User: The target is a BC1872 family protein from Paenibacillus, possibly just one domain of it. Its sequence is: MTQTALTREQVLALKPGNNLDLIVAIEVMGHEPGEFKDGWIKLGPKFEGCPKRYSTDMSAAWEVIKTVQKEWAWEMKMHNTACEVDVYIGRKVYTSKNVSEAICKAALLAVLDI

The starting design is a 73-residue minibinder: SRLARLLREQAEYDRGINRNYDFLQEMGAKGEENLSKEEQRKVEAAAKDLARLHAEVLEVDKMIEEEEARLAQ

A model of the two together, with the target as the first chain:
């Protein structure tokens, strides 16, 4: 099977929201893309729906951390002067004012090794 | 502020989406043949709710992106 590789630049350009959530759902959380509607994933043998809101909801983003911590060490560093957080997963890092975005992107960089 | 209001709206939709997502994923794992008639009705209601909430949050996501771009000018 030939995969279309995501580049680092493509991942970093994603905004929080459905497109980032979809890629996290597929590449990090192991869901399969839906067959009937763009931007959906399989939720069971006969159910499809939107991805979980990983990049905008911290409870959902925490599930990403729980998943990646099975394979990679992680760390978060808070910068009070800029109100930003560095999220490290394995040897990858992403910095954002949006903690959920930072988790999602750091996870993608680690899982995809980009 | 407008951005703060939009972020609160997004959070409300996100919670609704995530609740329906978790339920549908649980029902999907059980398999359709194992669902009671009541569970089948709840699955149908949850799927409709998820689709509605998703459409609404996509619009809120767009408004947030536009507002952030405006504030960055």
């Amino acid at each position: 099977m030939t995969q279309t590789a995501l580049t680092r630049e493509q991942v970093l350009a994603l905004k929080p929201g459905n497109n980032l959530d979809l890629i996290v759902a597929i590449e990090v959380m192991g869901h399969e893309p839906g067959e009937f509607k763009d931007g959906w994933i399989k939720l069971g043998p006969k159910f499809e729906g939107c991805p979980k809101r990983y990049s905008t909801d911290m409870s959902a983003a925490w599930e990403v951390i729980k998943t990646v911590q099975k394979e990679w060490a992680w760390e978060m560093k808070m910068h009070n002067t800029a109100c930003e957080v560095d999220v490290y997963i394995g040897r990858k890092v992403y910095t954002s004012k949006n903690v959920s975005e930072a988790i999602c992107k750091a996870a993608l960089l680690a899982v995809l090794d980009i | 502020s407008r951005l703060a209001r939009l972020l609160r709206e997004q959070a409300e939709y996100d919670r609704g989406i995530n609740r329906n997502y978790d339920f549908l994923q649980e029902m999907g794992a059980k398999g359709e043949e194992n669902l009671s008639k009541e569970e089948q009705r709840k699955v149908e209601a949850a799927a409709k709710d998820l689709a509605r909430l998703h459409a609404e949050v996509l619009e809120v996501d767009k408004m947030i992106e536009e507002e952030e771009a405006r504030l960055a000018q």

What is the site like?

Reply: The binder's two helices lie against a surface formed largely by target loops. One part is polar, with K52, R53, T56 and D57, while the other offers the less polar I41, L43, F47, C50 and P51. All structures and binding changes described here are computed, with no measurement to confirm them. The best design so far serves as the reference, beginning with the starting one.

User: What happens with D14R, N18S, E32D and D61N together?

Reply: Binder D14 and D61 form salt bridges with target R53, and loop residue E32 forms one with target K46. Binder N18 hydrogen-bonds to target D57 and the R53 backbone. The candidate scores far below the reference, with no reliable binding mode. Removing two acids from around R53 and adding a positive charge probably contributes, though no substitution is isolated.

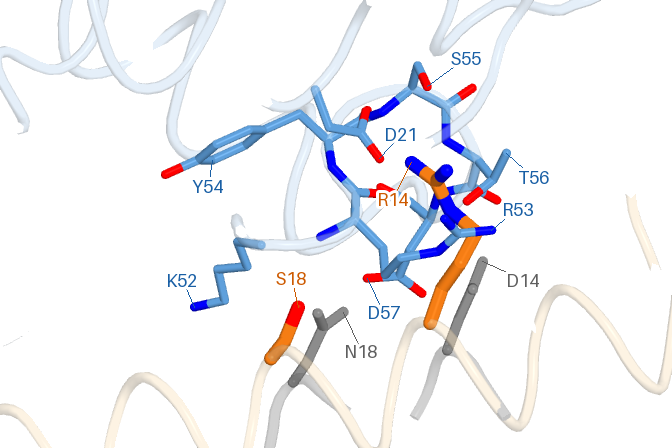
D14R and N18S overlaid on the reference pose near target K52, R53, T56 and D57, with old side chains gray, new ones orange and target residues blue. Dashes in these pictures mark polar contacts in a single prediction; only those that persist from model to model count as bonds in the text.

User: And D14E, I17L, D22N and L50M?

Reply: Binder D14 and I17 flank target R53, D22 pairs with target K52, and L50 rests on target C50. Predicted affinity is lower. E14 keeps the salt bridge but lies near the like-charged target D57, and N22 only grazes K52. L17 and M50 keep their partners, yet binder N18 loses its hold on K52 and R53. A disturbed polar network may outweigh new packing on target F47.

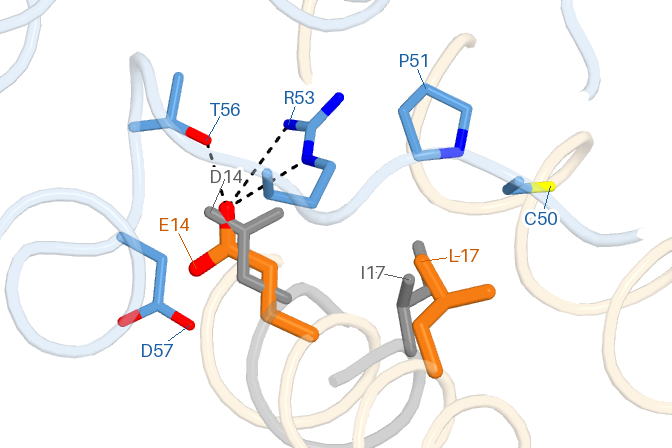
D14E and I17L beside target R53, T56 and D57.

User: Binder Q10 touches target T56, I17 and V57 touch target R53, and L24 touches target L43. How do Q10V, I17T, L24Y and V57E fare?

Reply: The predicted effect is strongly negative, and the complex cannot be modelled with confidence. Polar replacements at 17 and 57 may remove useful packing along the arginine, but the other substitutions could also be responsible.

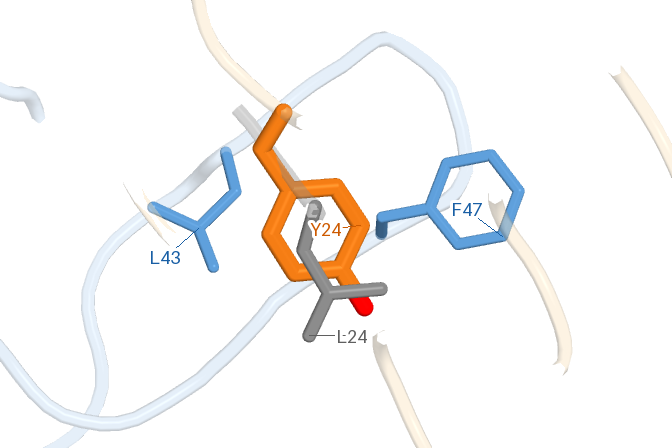
L24Y with target L43 and F47.

User: What about D14G, D22N, L58W and E65M?

Reply: Binder D14 and D22 pair with target R53 and K52. On the second helix, L58 lies against target N18 and E65 brushes target K15. This candidate is far inferior by the score and has no dependable placement. Plausibly, the cost comes from giving up both salt bridges while putting a flexible glycine into a helix.

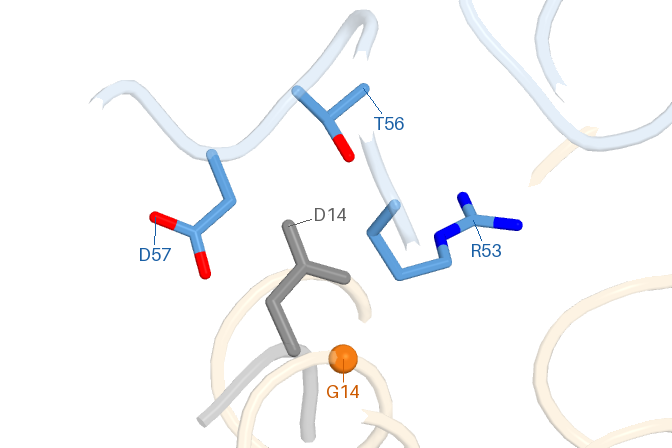
D14G near target R53, T56 and D57.

User: Suppose the substitutions are I17L, N18M, Y21W and D22E.

Reply: All lie on the first helix. Binder I17, N18 and D22 engage target R53 or K52, while Y21 hydrogen-bonds to target H31 and packs against I41, L43, P51 and K52. The candidate scores below the reference. W21 keeps that packing and bonds to the target C50 backbone, but M18 cannot make asparagine's hydrogen bonds, L17 hardly reaches R53, and E22 has no lasting partner. These losses probably outweigh anything the larger ring adds.

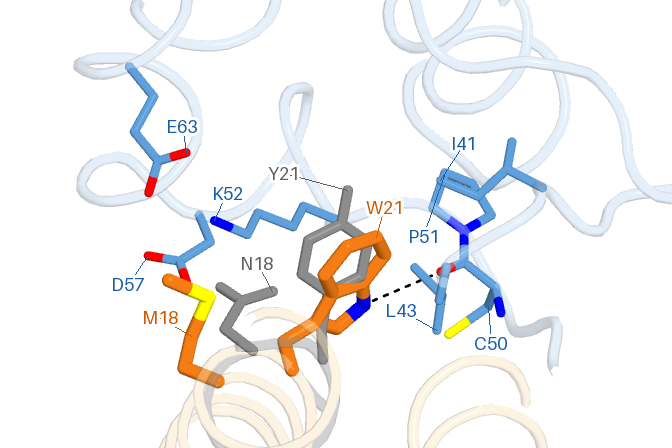
Y21W and N18M among target I41, L43, C50, P51, K52 and D57.

User: Binder E65 only skims target K15. What does E65R do alone?

Reply: Its predicted effect is negative. R65 makes no stable contact with the target. A positive charge may be unwelcome near K15, although the contacts do little to explain the result.

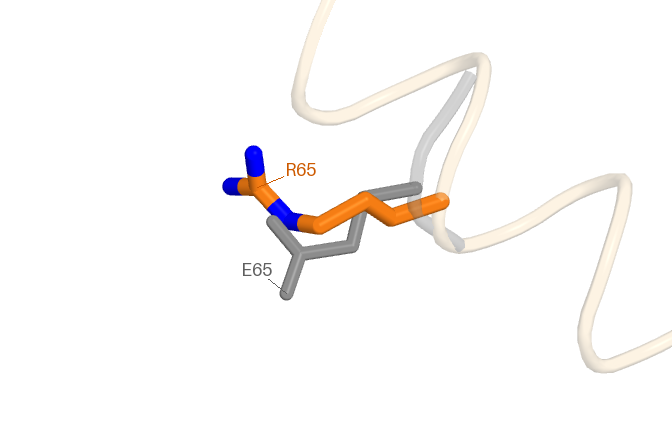
E65R with the reference binder overlaid on the candidate's pose, and no target residue near enough to draw.

User: How about D14S by itself?

Reply: Besides its salt bridge to target R53, binder D14 hydrogen-bonds to target T56 and touches D57. With serine, predicted affinity is lower. S14 hydrogen-bonds to both R53 and T56 but carries no charge, which suggests that the salt bridge supplies something a neutral hydrogen bond does not.

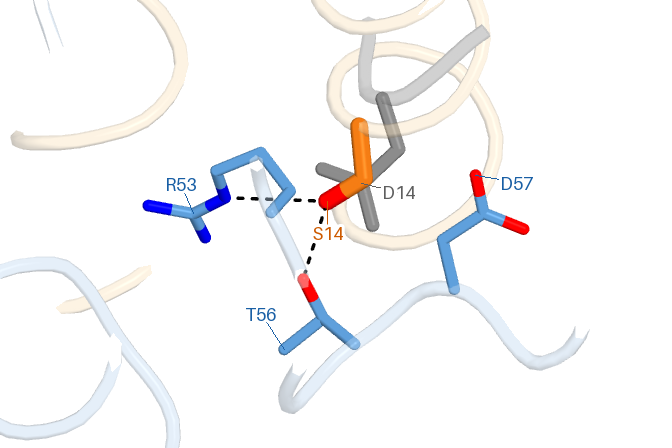
D14S with target R53, T56 and D57.

User: What is predicted for Y21D, Q25S, V43F and D61W?

Reply: Binder Y21 covers the patch around target L43 and P51, and Q25 lightly touches target H31 and L43. Binder V43 meets target F47, and D61 pairs with target R53. The candidate scores far below the reference, and its position on the target is uncertain. An acid on a largely nonpolar patch and a lost salt bridge are both likely costs.

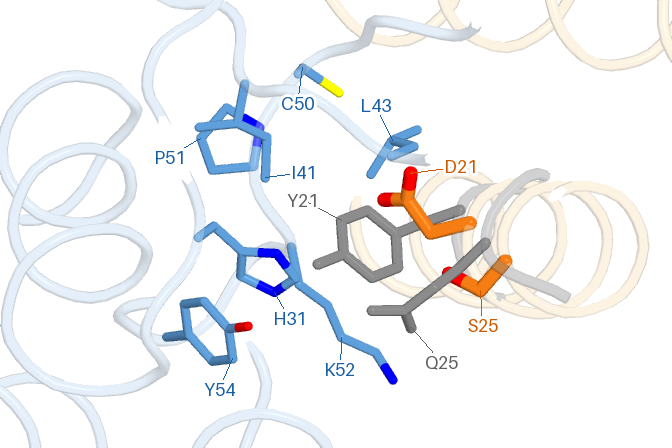
Y21D and Q25S overlaid on the reference pose near target H31, I41, L43, P51 and K52.

User: And L24A, E32P, H54N and D61M?

Reply: Binder L24 packs against target L43, while E32 and D61 pair with target K46 and R53. Binder H54 hydrogen-bonds to target N18 and touches C50. Predicted affinity is much lower, with no trustworthy arrangement of the complex. The set removes acids and shrinks contacting side chains, so the damage may be spread across the interface.

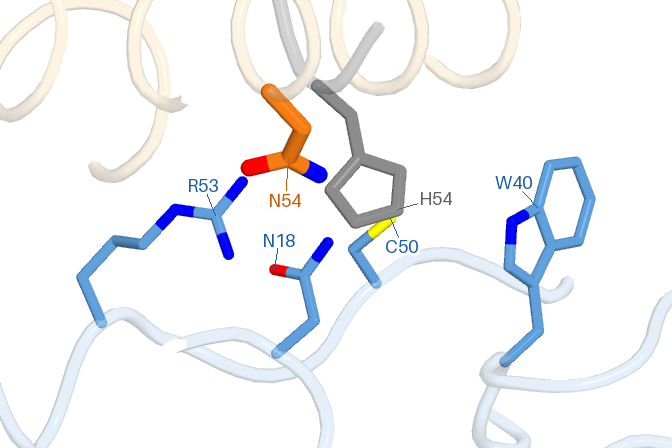
H54N near target N18, W40, C50 and R53.

User: Binder Y21 bonds to target H31 and packs on I41, L43, P51 and K52. What does Y21I do?

Reply: It is superior by the score and becomes the reference. I21 gives up the H31 hydrogen bond and lies against target C50, P51 and K52. Binder Q25 now packs on target L43, and E65 forms a salt bridge with target K15. A compact nonpolar side chain may let both helices settle more snugly than an aromatic ring does.

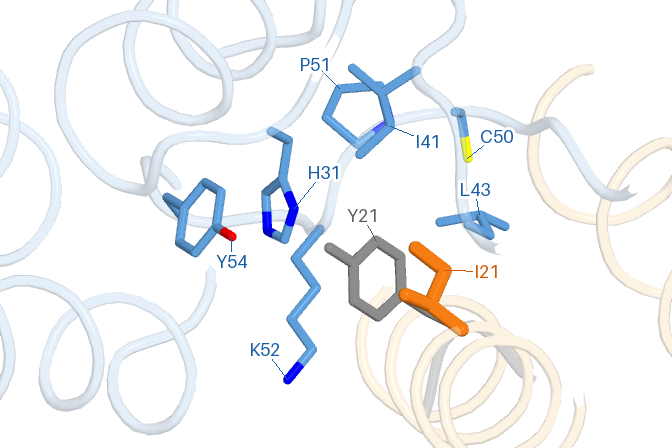
Y21I amid target H31, I41, L43, C50, P51 and K52.

User: Binder E38, on the second helix, has no regular target partner. What about E38K?

Reply: It scores about level with the reference, which stays as it is. K38 also finds no partner, probably the reason the charge reversal matters so little.

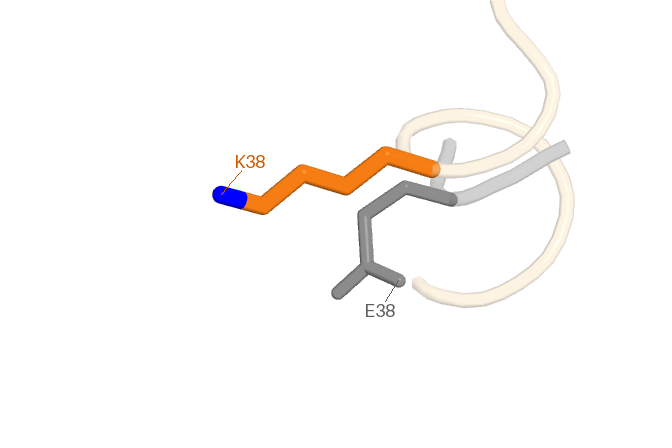
E38K, with no target residue within drawing range.

User: Binder E65 now pairs with target K15. How does E65F compare?

Reply: Predicted affinity is essentially unchanged, and E65 is retained. F65 still packs against K15 without the salt bridge. Either that pairing contributes little, or the ring's contact with the lysine makes up for it.

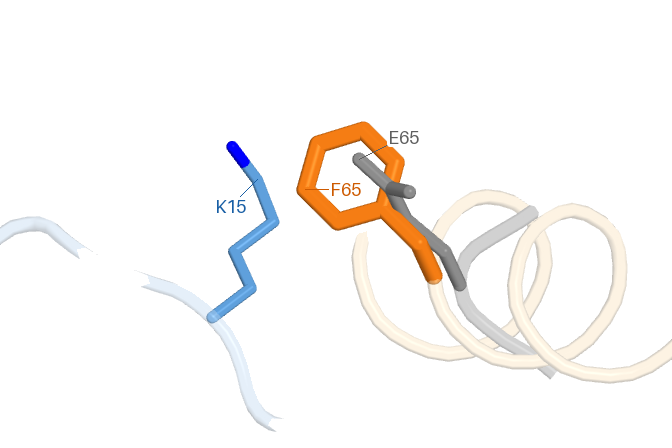
E65F next to target K15.

User: What follows from Q10R, Q25H, E32K and V43L?

Reply: Binder Q10, Q25 and V43 touch target T56, L43 and F47 respectively, and E32 pairs with target K46. The predicted effect is large and negative. H25 and L43 on the binder keep their partners. R10 hydrogen-bonds to T56 but brings positive charge near target R53, and K32 loses the K46 pairing. Binder E65 also loses its salt bridge. Repulsion from this basic surface is a likely contributor.

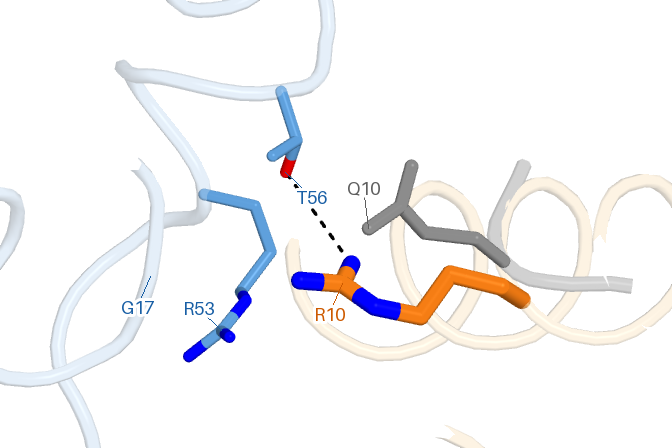
Q10R near target G17, R53 and T56.

User: Binder H54 hydrogen-bonds to target N18 and rests on C50. What happens with H54F?

Reply: It is far inferior by the score. The binder adopts a different pose, with F54 against target M58, M78 and V99. Phenylalanine cannot make histidine's hydrogen bond, so that bond may help hold the binder at the original site.

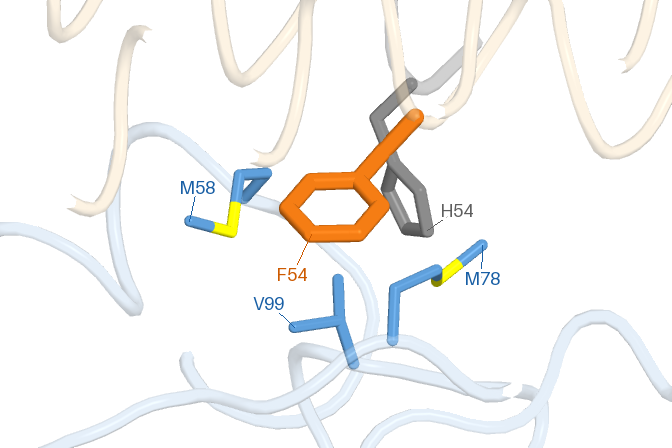
H54F with target M58, M78 and V99, and the reference binder overlaid on the candidate's pose.

User: And L50P, where the binder's leucine touches target C50?

Reply: That scores far below the reference. P50 meets target W40 and G49 instead. Binder A51 and H54 also reach W40, while I21 leaves target P51. Proline lacks the backbone NH that a helix uses for hydrogen bonding, so it may distort the second helix here and shift the interface.

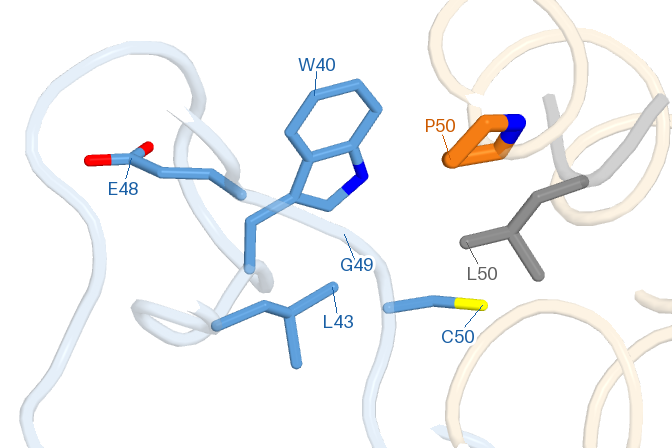
L50P near target W40, G49 and C50.

User: How do Q10E, D14S, N18M and I21K fare together?

Reply: Binder Q10 touches target T56, D14 and N18 engage target R53 and D57, and I21 packs on target C50, P51 and K52. Predicted affinity falls far lower, and no convincing complex emerges. D14S is already unfavorable alone. Losing the hydrogen bonds of binder N18 and placing a lysine near target K52 probably add to the cost.

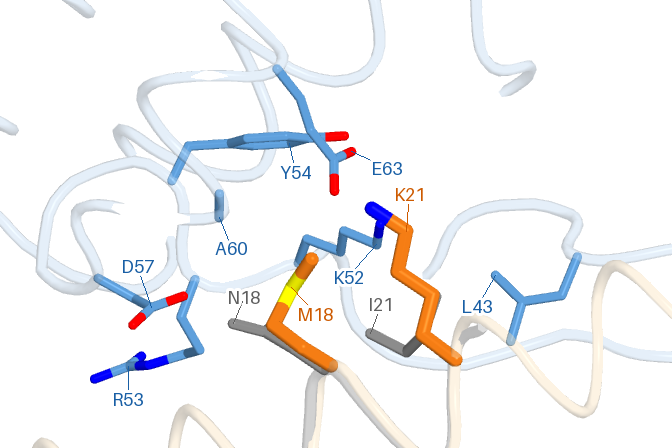
I21K and N18M overlaid on the reference pose near target L43, K52, R53 and D57.

User: What about Q25M, K37E, A47K and A55P?

Reply: Binder Q25 packs against target L43, whereas K37, A47 and A55 on the second helix have no consistent target contacts. The predicted effect is positive, and the candidate becomes the reference. M25 touches both target H31 and L43, and K47 brushes target F47. E37 and P55 have no steady partners, and binder I21 loses contact with target P51. Methionine may suit the nonpolar patch better, but no substitution can be credited alone. The contacts do not explain why proline is tolerated at 55.

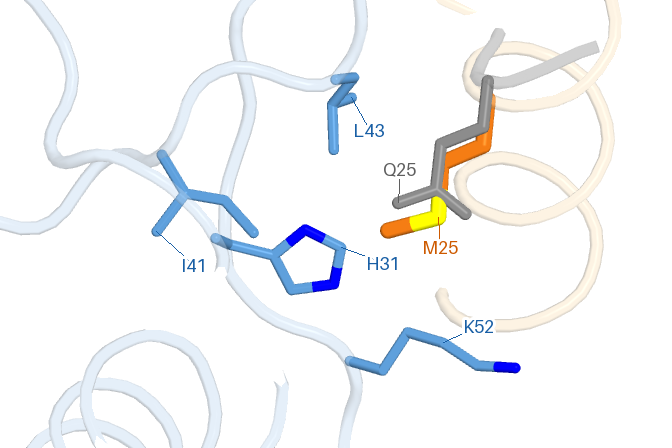
Q25M with target H31, I41, L43 and K52.

User: Which design is best overall?

Reply: That candidate, which carries Y21I, Q25M, K37E, A47K and A55P. It scores far above the start, and its interface is predicted with confidence. Its sequence is: SRLARLLREQAEYDRGINRNIDFLMEMGAKGEENLSEEEQRKVEAAKKDLARLHPEVLEVDKMIEEEEARLAQ

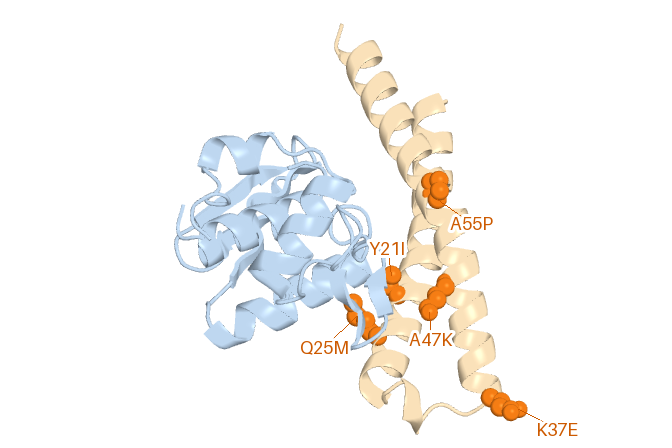
The whole final complex, with the target pale blue, the binder pale orange and side chains that differ from the start as orange spheres.

User: What does this target want from a binder?

Reply: The predictions favor a polar network around target R53, with nonpolar packing beside it. On the binder, they favor aspartate at 14 to pair with R53 and histidine at 54 to bond with target N18, both supported by single substitutions. Binder N18 adds hydrogen bonds, D61 and D22 pair with target R53 and K52, and I17 and V57 pack along R53, though these are varied only in groups.

At binder position 21, compact, nonpolar isoleucine is preferred to tyrosine. In the best design it covers target L43 together with L24 and M25, while binder M27 and V43 meet target F47. Binder position 38 tolerates a charge reversal, and 65 accepts glutamate or phenylalanine.

The predictions argue against removing the charge at 14, phenylalanine at 54, proline at 50 and arginine at 65. Less directly, they also disfavor charged residues at 21 and new positive charges facing target K46, K52 or R53.